Q: The target is an aldolase from Methylocystaceae: MFETRERAEEAKYVHQRDVAFHVRALRDRMFGRWAARLMGMRNEAVEHYARYLAVSDIDGDDGQLIMVVRENLADFGVVGHRASEGRLRRKLERFHDIARTHLGATP
The starting binder is a nanobody, numbered sequentially along its chain: EVKLVESGGGLVQPGGSLRLSCAASGSAISSFYVGWYRQTPGKQRDLVADISTSGSTYYGDSVKGRFTISRDNTKNTVYLQMNSLKPEDTAVYYCYGMKGLSPFYWGQGTQVTVSS

Predicted complex (target, then binder):
Amino acid sequence: MFETRERAEEAKYVHQRDVAFHVRALRDRMFGRWAARLMGMRNEAVEHYARYLAVSDIDGDDGQLIMVVRENLADFGVVGHRASEGRLRRKLERFHDIARTHLGATP
Amino acid sequence: EVKLVESGGGLVQPGGSLRLSCAASGSAISSFYVGWYRQTPGKQRDLVADISTSGSTYYGDSVKGRFTISRDNTKNTVYLQMNSLKPEDTAVYYCYGMKGLSPFYWGQGTQVTVSS
């Protein structure tokens, strides 16, 4: 009884972690596509940047993710309010909500 | 270590030609998406031309018909042939590369100056 219940709780926990990982990966791809287009990238380059960004977000540290994107934007000459930390954080939050809805995920 | 190195910039008269090179080391150029961007001081970098891993090409409207991007796998290099150069083509030109899921790569930039 307790071992079967424990297995069920472990399976639920692993599933919830898998869904959260996929939500974050999808969010990061959407955020990356948006940033790439702001940098003037097109088609294949947009998808490459988005995949690169999603793969590089190993620790799930949103502050680090935003810092990387801001540095890339600055390299392309995208600066000021167009690339502010506040704007990027709001975009990231919106893409997170969209990704969660698309994947039917709950916290 | 994978590196991209630009070369071939210089000073040229309007109507002249230059050939820029983007040479890869530490990896085969055939595996890269490669784009040429250009930048003038205080402005955003603009996409000039690119070539996909499958060989498909794109050109910005201001350079279409004058510039040609190509890949030479035996020399491990992507070229940008620039013909009918105009003063507005004056900029620093950067080679930008992406391979698989790896970080993207920039070259150091090469100055092109078109002056009458």

A: All structures and outcomes here are computed predictions, untested by experiment.

Q: In the binder's CDR2, Ser52 grazes target Glu44 and Tyr58 rests against target Arg42. In CDR3, Leu101 meets target Arg51 and Val55. Is S52D/Y58F/L101I predicted to at least match the starting design, our template?

A: No, it falls short. Phe58 keeps the Arg42 contact, but Ile101 reaches only Val55. Asp52 puts a negative charge beside Glu44, so repulsion may contribute.

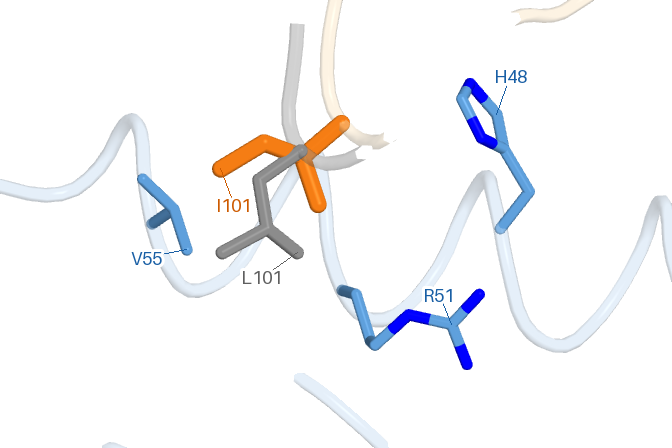
L101I near target His48, Arg51 and Val55, with the old side chain gray, the new one orange and target residues blue. In every panel, a dashed line is a polar contact in that particular model; the text counts only contacts that most of the models share.

Q: Is predicted binding diminished by S52R/Y58F, again changing the serine near target Glu44 and the tyrosine against Arg42?

A: Yes, greatly, and the model cannot place the binder reliably. Arginine could in principle pair with Glu44, but may be too bulky here.

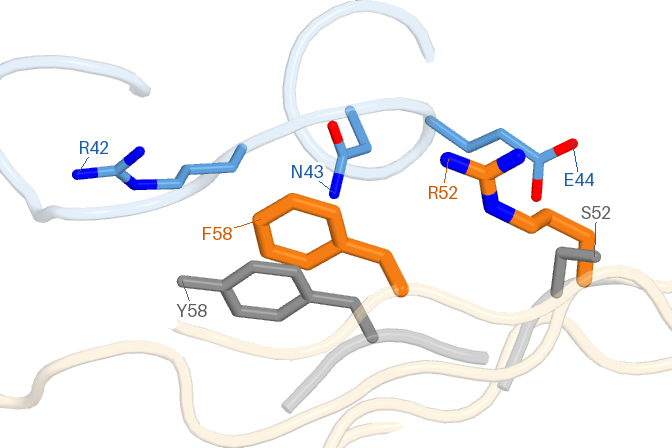
S52R and Y58F near target Arg42, Asn43 and Glu44.

Q: Binder Tyr33, in CDR1, lies against target Glu44 and Ala45. Does Y33T/Y58K/L101R, which also replaces the partners of Arg42 and Arg51, tend to improve or spoil modelled binding?

A: It spoils it badly, leaving no dependable binding arrangement. Two aromatic rings are gone, and the new positive charges may be repelled by those target arginines.

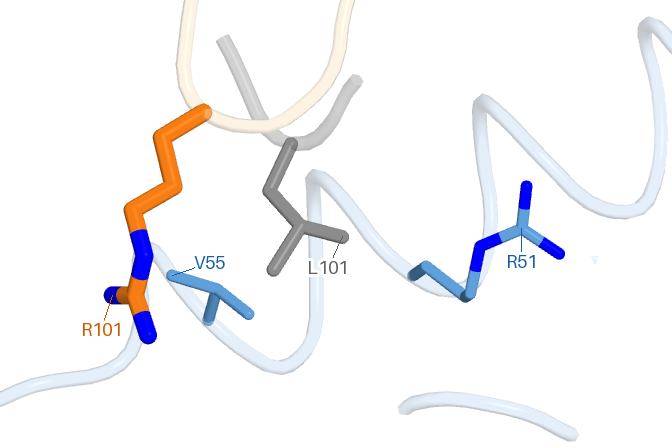
L101R laid onto the template's pose, near target Arg51 and Val55.

Q: Binder Thr53, in CDR2, hydrogen-bonds to target Glu44, while Tyr58 contacts Arg42. How does T53G/Y58K alter the predicted interaction?

A: It is diminished. Neither new residue holds a steady contact. The binder's framework shifts too: Tyr37 trades target Phe76 for Met41, Gln44 leaves Val78, and Arg45 loses its hydrogen bond to the Asp75 backbone. Lysine probably makes a poor neighbor for Arg42.

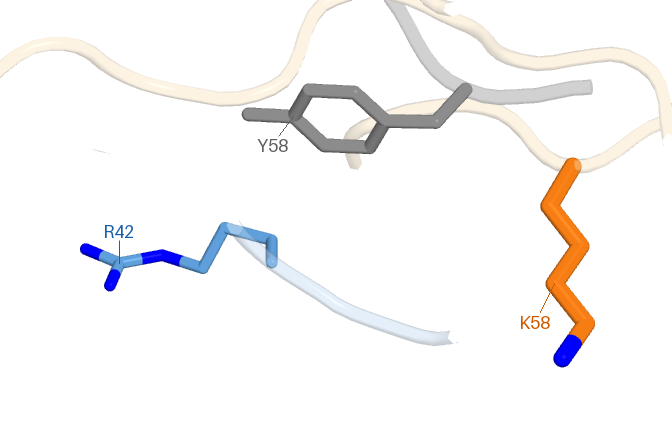
Y58K near target Arg42.

Q: The backbone of binder Gly100, in CDR3, hydrogen-bonds to target His48. Is the target expected to be bound less tightly after Y58W/G100S, which also enlarges the ring against Arg42?

A: Yes, much less tightly, and the binder's placement becomes uncertain. Tryptophan may crowd the Arg42 loop, or CDR3 may need a backbone shape that glycine adopts more easily.

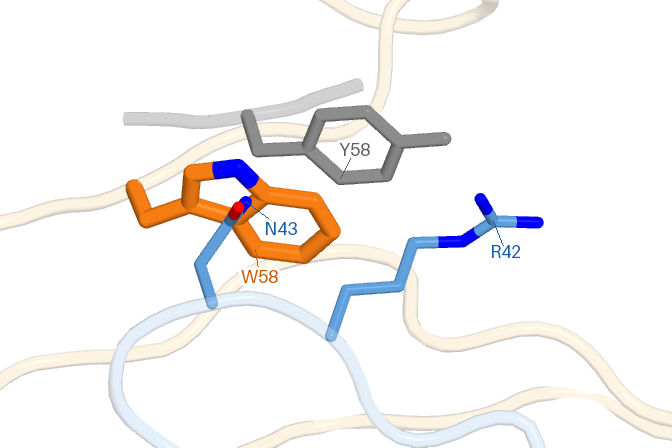
Y58W near target Arg42 and Asn43.

Q: Y33K/T53Y replaces two binder residues that touch target Glu44. Is it predicted to be at least as good as the template?

A: No, it falls far short, with no trustworthy model of the complex. Lysine complements Glu44 in charge, but perhaps cannot replace a flat ring against the helix. Tyr53 also adds bulk nearby.

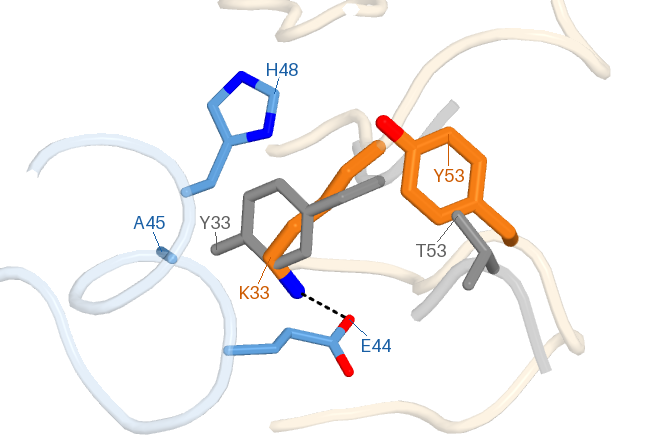
Y33K and T53Y near target Glu44, Ala45 and His48.

Q: Y58R/G100D/L101Q changes the binder's contacts with target Arg42, His48, and Arg51 and Val55, respectively. Is predicted binding diminished?

A: Yes. Arg58 meets Asn43 and forms a salt bridge with Glu44, and binder Asp50 gains a hydrogen bond to Asn43. But Asp100 loses His48, and Gln101 only skims Tyr52 and Val55. The CDR3 losses may outweigh the new polar contacts.

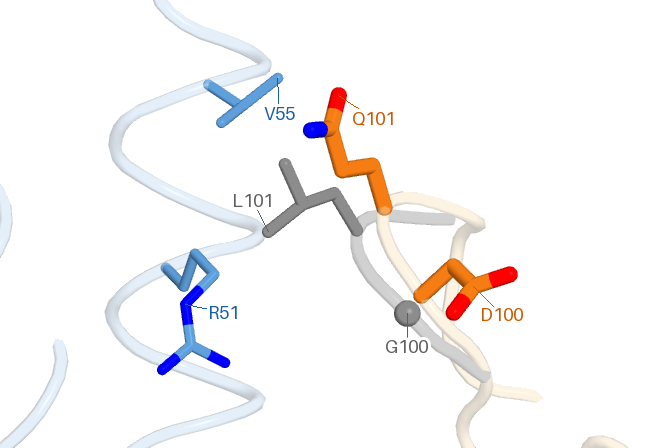
G100D and L101Q near target Arg51 and Val55.

Q: Binder Tyr33 covers target Glu44 and Ala45, and Thr53 hydrogen-bonds to Glu44. Does Y33W/T53P improve or spoil modelled binding?

A: It tends to spoil it. Trp33 keeps both contacts, while Pro53 makes no lasting one. CDR3 rearranges: Phe104 gains target Met41 and Phe76, but Tyr96 loses Met41, Leu101 loses Arg51 and Pro103 loses Tyr52. The larger ring or the rigid proline may change how the binder sits.

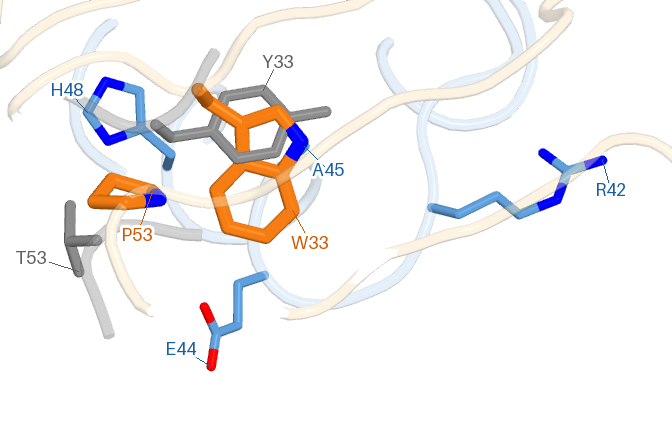
Y33W and T53P near target Arg42, Glu44, Ala45 and His48.

Q: In CDR3, Leu101 touches target Arg51 and Val55, and Phe104 sits against Tyr49, Tyr52 and Asn72. How does L101F/F104Y alter the predicted interaction?

A: It is about the same, and the template stays. Phe101 keeps only Arg51. Tyr104 hydrogen-bonds to Asn72 and Asp75 but leaves the target tyrosines, so polar gains may offset lost packing.

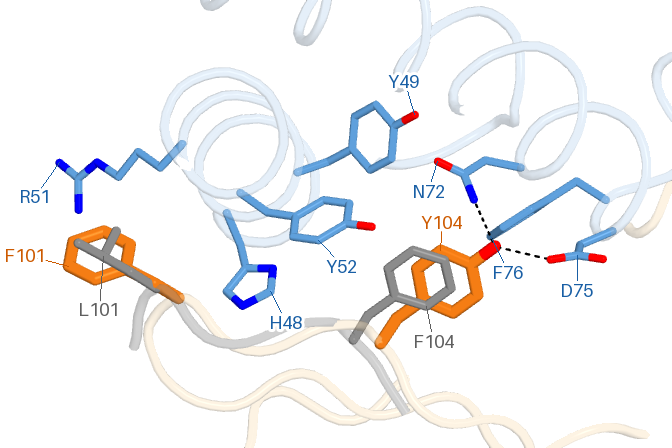
L101F and F104Y near target Tyr49, Arg51, Tyr52, Asn72 and Asp75.

Q: Binder Tyr96, at the base of CDR3, contacts target Met41 and Phe76, and Thr53 bonds to Glu44. Is the target expected to be bound less tightly after T53E/Y96V?

A: No, more tightly, and this variant becomes the template. Neither new residue explains that directly: Glu53 sits near the like-charged Glu44, and Val96 has no stable contact. However, binder Phe104 trades Tyr52 for Met41 and Phe76, and the Ser102 backbone hydrogen-bonds to His48. The smaller valine may let CDR3 settle better, though neither edit is tested alone.

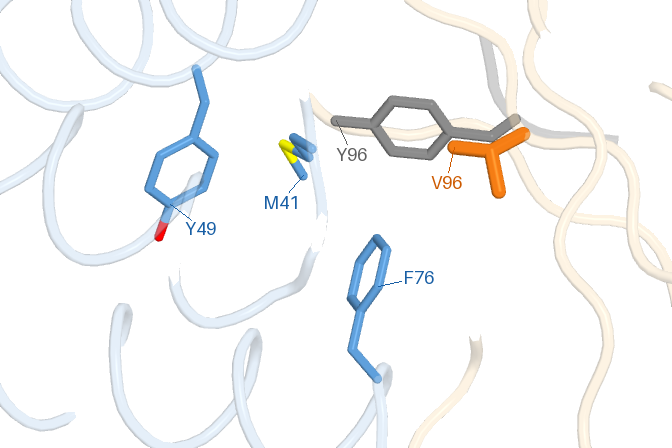
Y96V near target Met41, Tyr49 and Phe76.

Q: Binder Leu101 now only brushes target His48, Arg51, Tyr52 and Val55, while Pro103 rests on Tyr52. Is L101W/P103F predicted to at least match the new template?

A: No, it falls short. Trp101 engages Arg51 and Val55, and Phe103 keeps Tyr52. Yet binder Ser102 loses its bond to His48, Phe104 leaves Asn72, and Tyr33 trades Glu44 for His48. Adding bulk and removing proline may distort the loop.

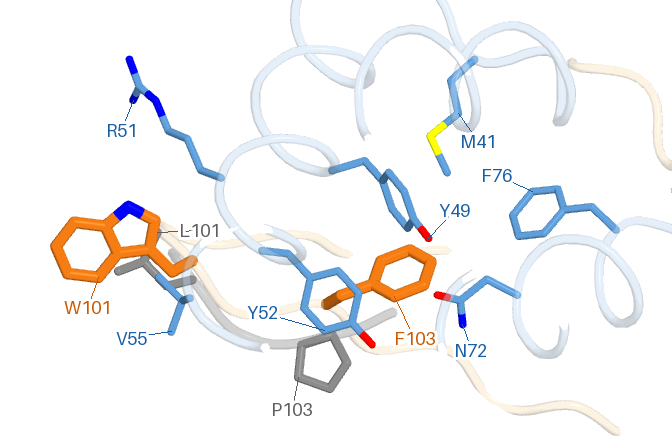
L101W and P103F near target Arg51, Tyr52, Val55 and Asn72.

Q: Binder Met98, in CDR3, lies against target Met41, Ala45 and His48, and Pro103 against Tyr52. Is predicted binding diminished by M98K/P103L?

A: Yes, severely, and no convincing binding geometry emerges. Lysine probably brings a charge into a largely nonpolar patch, and losing proline may loosen the loop.

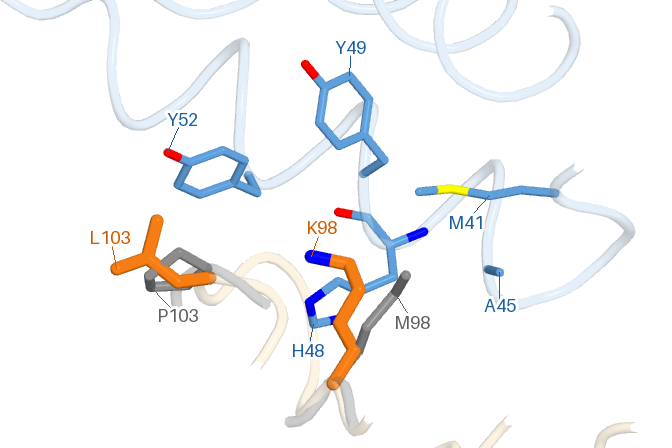
M98K and P103L laid onto the template's pose, near target Met41, Ala45, His48 and Tyr52.

Q: Binder Tyr33 touches target Glu44 and Ala45, and Lys99 in CDR3 grazes His48. Does Y33F/K99R improve or spoil modelled binding?

A: It tends to improve it, and both edits enter the template. Phe33 adds His48 to its contacts, while Arg99 still only grazes that residue. Binder Gln44 bonds to the Met39 backbone, Tyr58 reaches Asn43, and Glu53 escapes the charge of Glu44, although Met98 loses Met41 and Gly100 its bond to His48. A ring without a hydroxyl may fit this helix better, but Arg99 could contribute too.

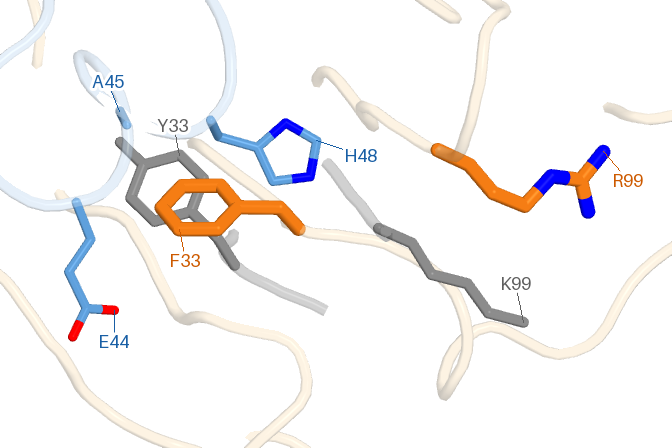
Y33F and K99R near target Glu44, Ala45 and His48.

Q: In CDR2, Glu53 now hydrogen-bonds to target His48, Ser56 is in light contact with Glu44, and Tyr58 lies against Arg42 and Asn43. How does E53L/S56H/Y58D alter the predicted interaction?

A: It is enhanced, and all three edits carry forward. Leu53 only skims His48, but His56 hydrogen-bonds to Glu44 and Asp58 to Asn43. Target Arg42 gains a hydrogen bond from the backbone of binder Tyr59 and a salt bridge with binder Asp61, while binder Gln44 loses its Met39 bond. A short acidic residue at 58 may make room for this polar network, though its share is not isolated.

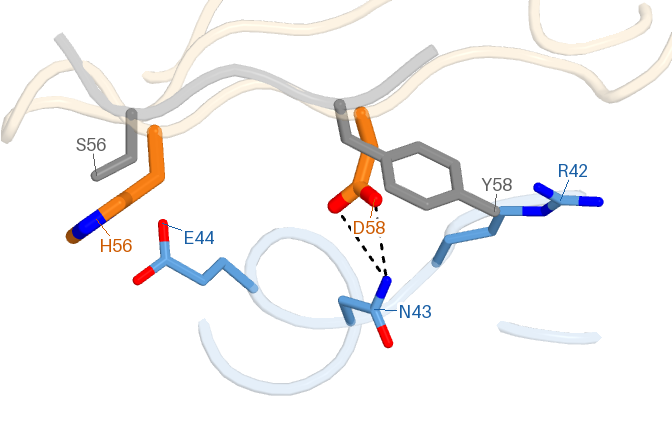
S56H and Y58D near target Arg42, Asn43 and Glu44.

Q: Binder Tyr59 bonds to target Arg42 through its backbone, and Arg99 brushes His48. Is the target expected to be bound less tightly after Y59I/R99K?

A: Yes, less tightly. Ile59 keeps the backbone bond, and Lys99 loses only a marginal contact, so the contacts do not explain the drop.

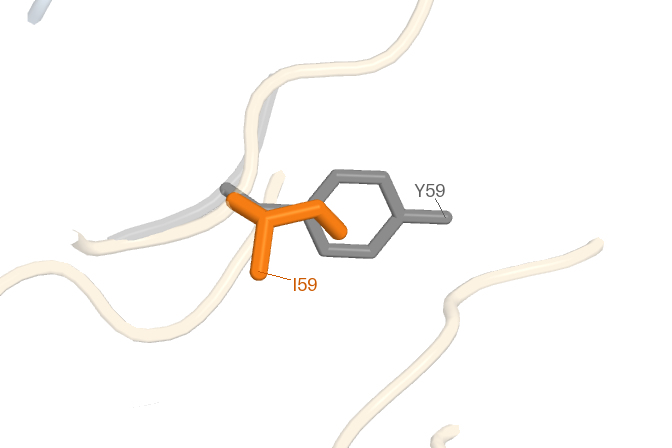
Y59I, with no target residue close enough to be drawn.

Q: Binder Phe104 nestles among target Met41, Tyr49, Asn72 and Phe76, with Arg99 still at the edge of His48. Is R99Y/F104H predicted to at least match the template?

A: No, it falls far short. Tyr99 only skims His48 and Tyr52, and His104 keeps Asn72 and Phe76 but loses Met41 and Tyr49. Binder Arg45 no longer lies against Phe76. Binder Ser52 gains Glu44, and Leu101 gains Tyr49 and Leu53, evidently without compensating. Histidine is probably too small and polar for this hydrophobic site.

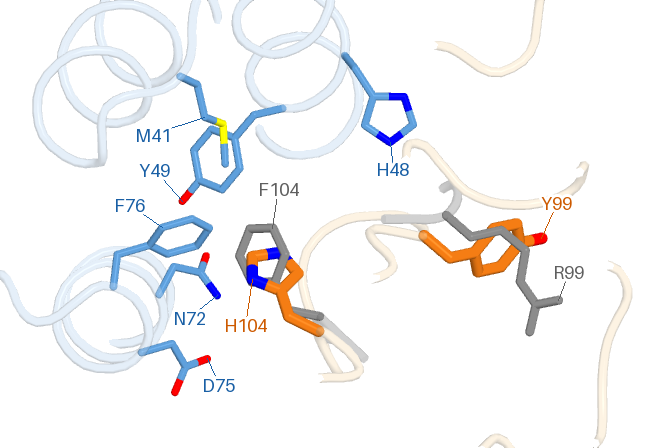
R99Y and F104H near target Met41, His48, Tyr49, Asn72 and Phe76.

Q: Which design is best overall?

A: The template carrying Y33F/T53L/S56H/Y58D/Y96V/K99R relative to the start. Its predicted binding is far better than the starting design's, and the model is confident of its interface.
Its sequence is: EVKLVESGGGLVQPGGSLRLSCAASGSAISSFFVGWYRQTPGKQRDLVADISLSGHTDYGDSVKGRFTISRDNTKNTVYLQMNSLKPEDTAVYYCVGMRGLSPFYWGQGTQVTVSS

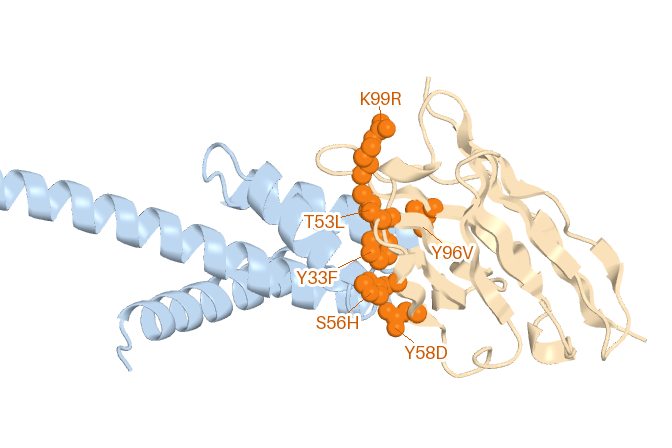
The final complex, with the target pale blue, the binder pale orange and side chains that differ from the start as orange spheres.

Q: What does this target want from a binder?

A: The predictions favor hydrophobic cover for target Met41, Tyr49 and Phe76. Binder Phe104 reaches all three, supported by Met98 at Met41 and by framework Tyr37, Arg45 and Trp106 at Phe76, with a small residue at 96. Binder Gln44 and Arg45 add hydrogen bonds to the target backbone. Phe33 suits the helix bearing Glu44, Ala45 and His48, while Leu101 meets Val55.

Around target Arg42, Asn43 and Glu44, they favor polar partners: Asp61 and the Tyr59 backbone for Arg42, Asp58 for Asn43, and Ser52 and His56 for Glu44. Binder position 53 need not form a hydrogen bond.

They disfavor variants with a charge at binder position 52 or 98, a positive or very large residue at 58, no ring at 33, histidine at 104, or replacements for Gly100 and Pro103. Because the edits all come in combinations, each single-position preference remains an inference.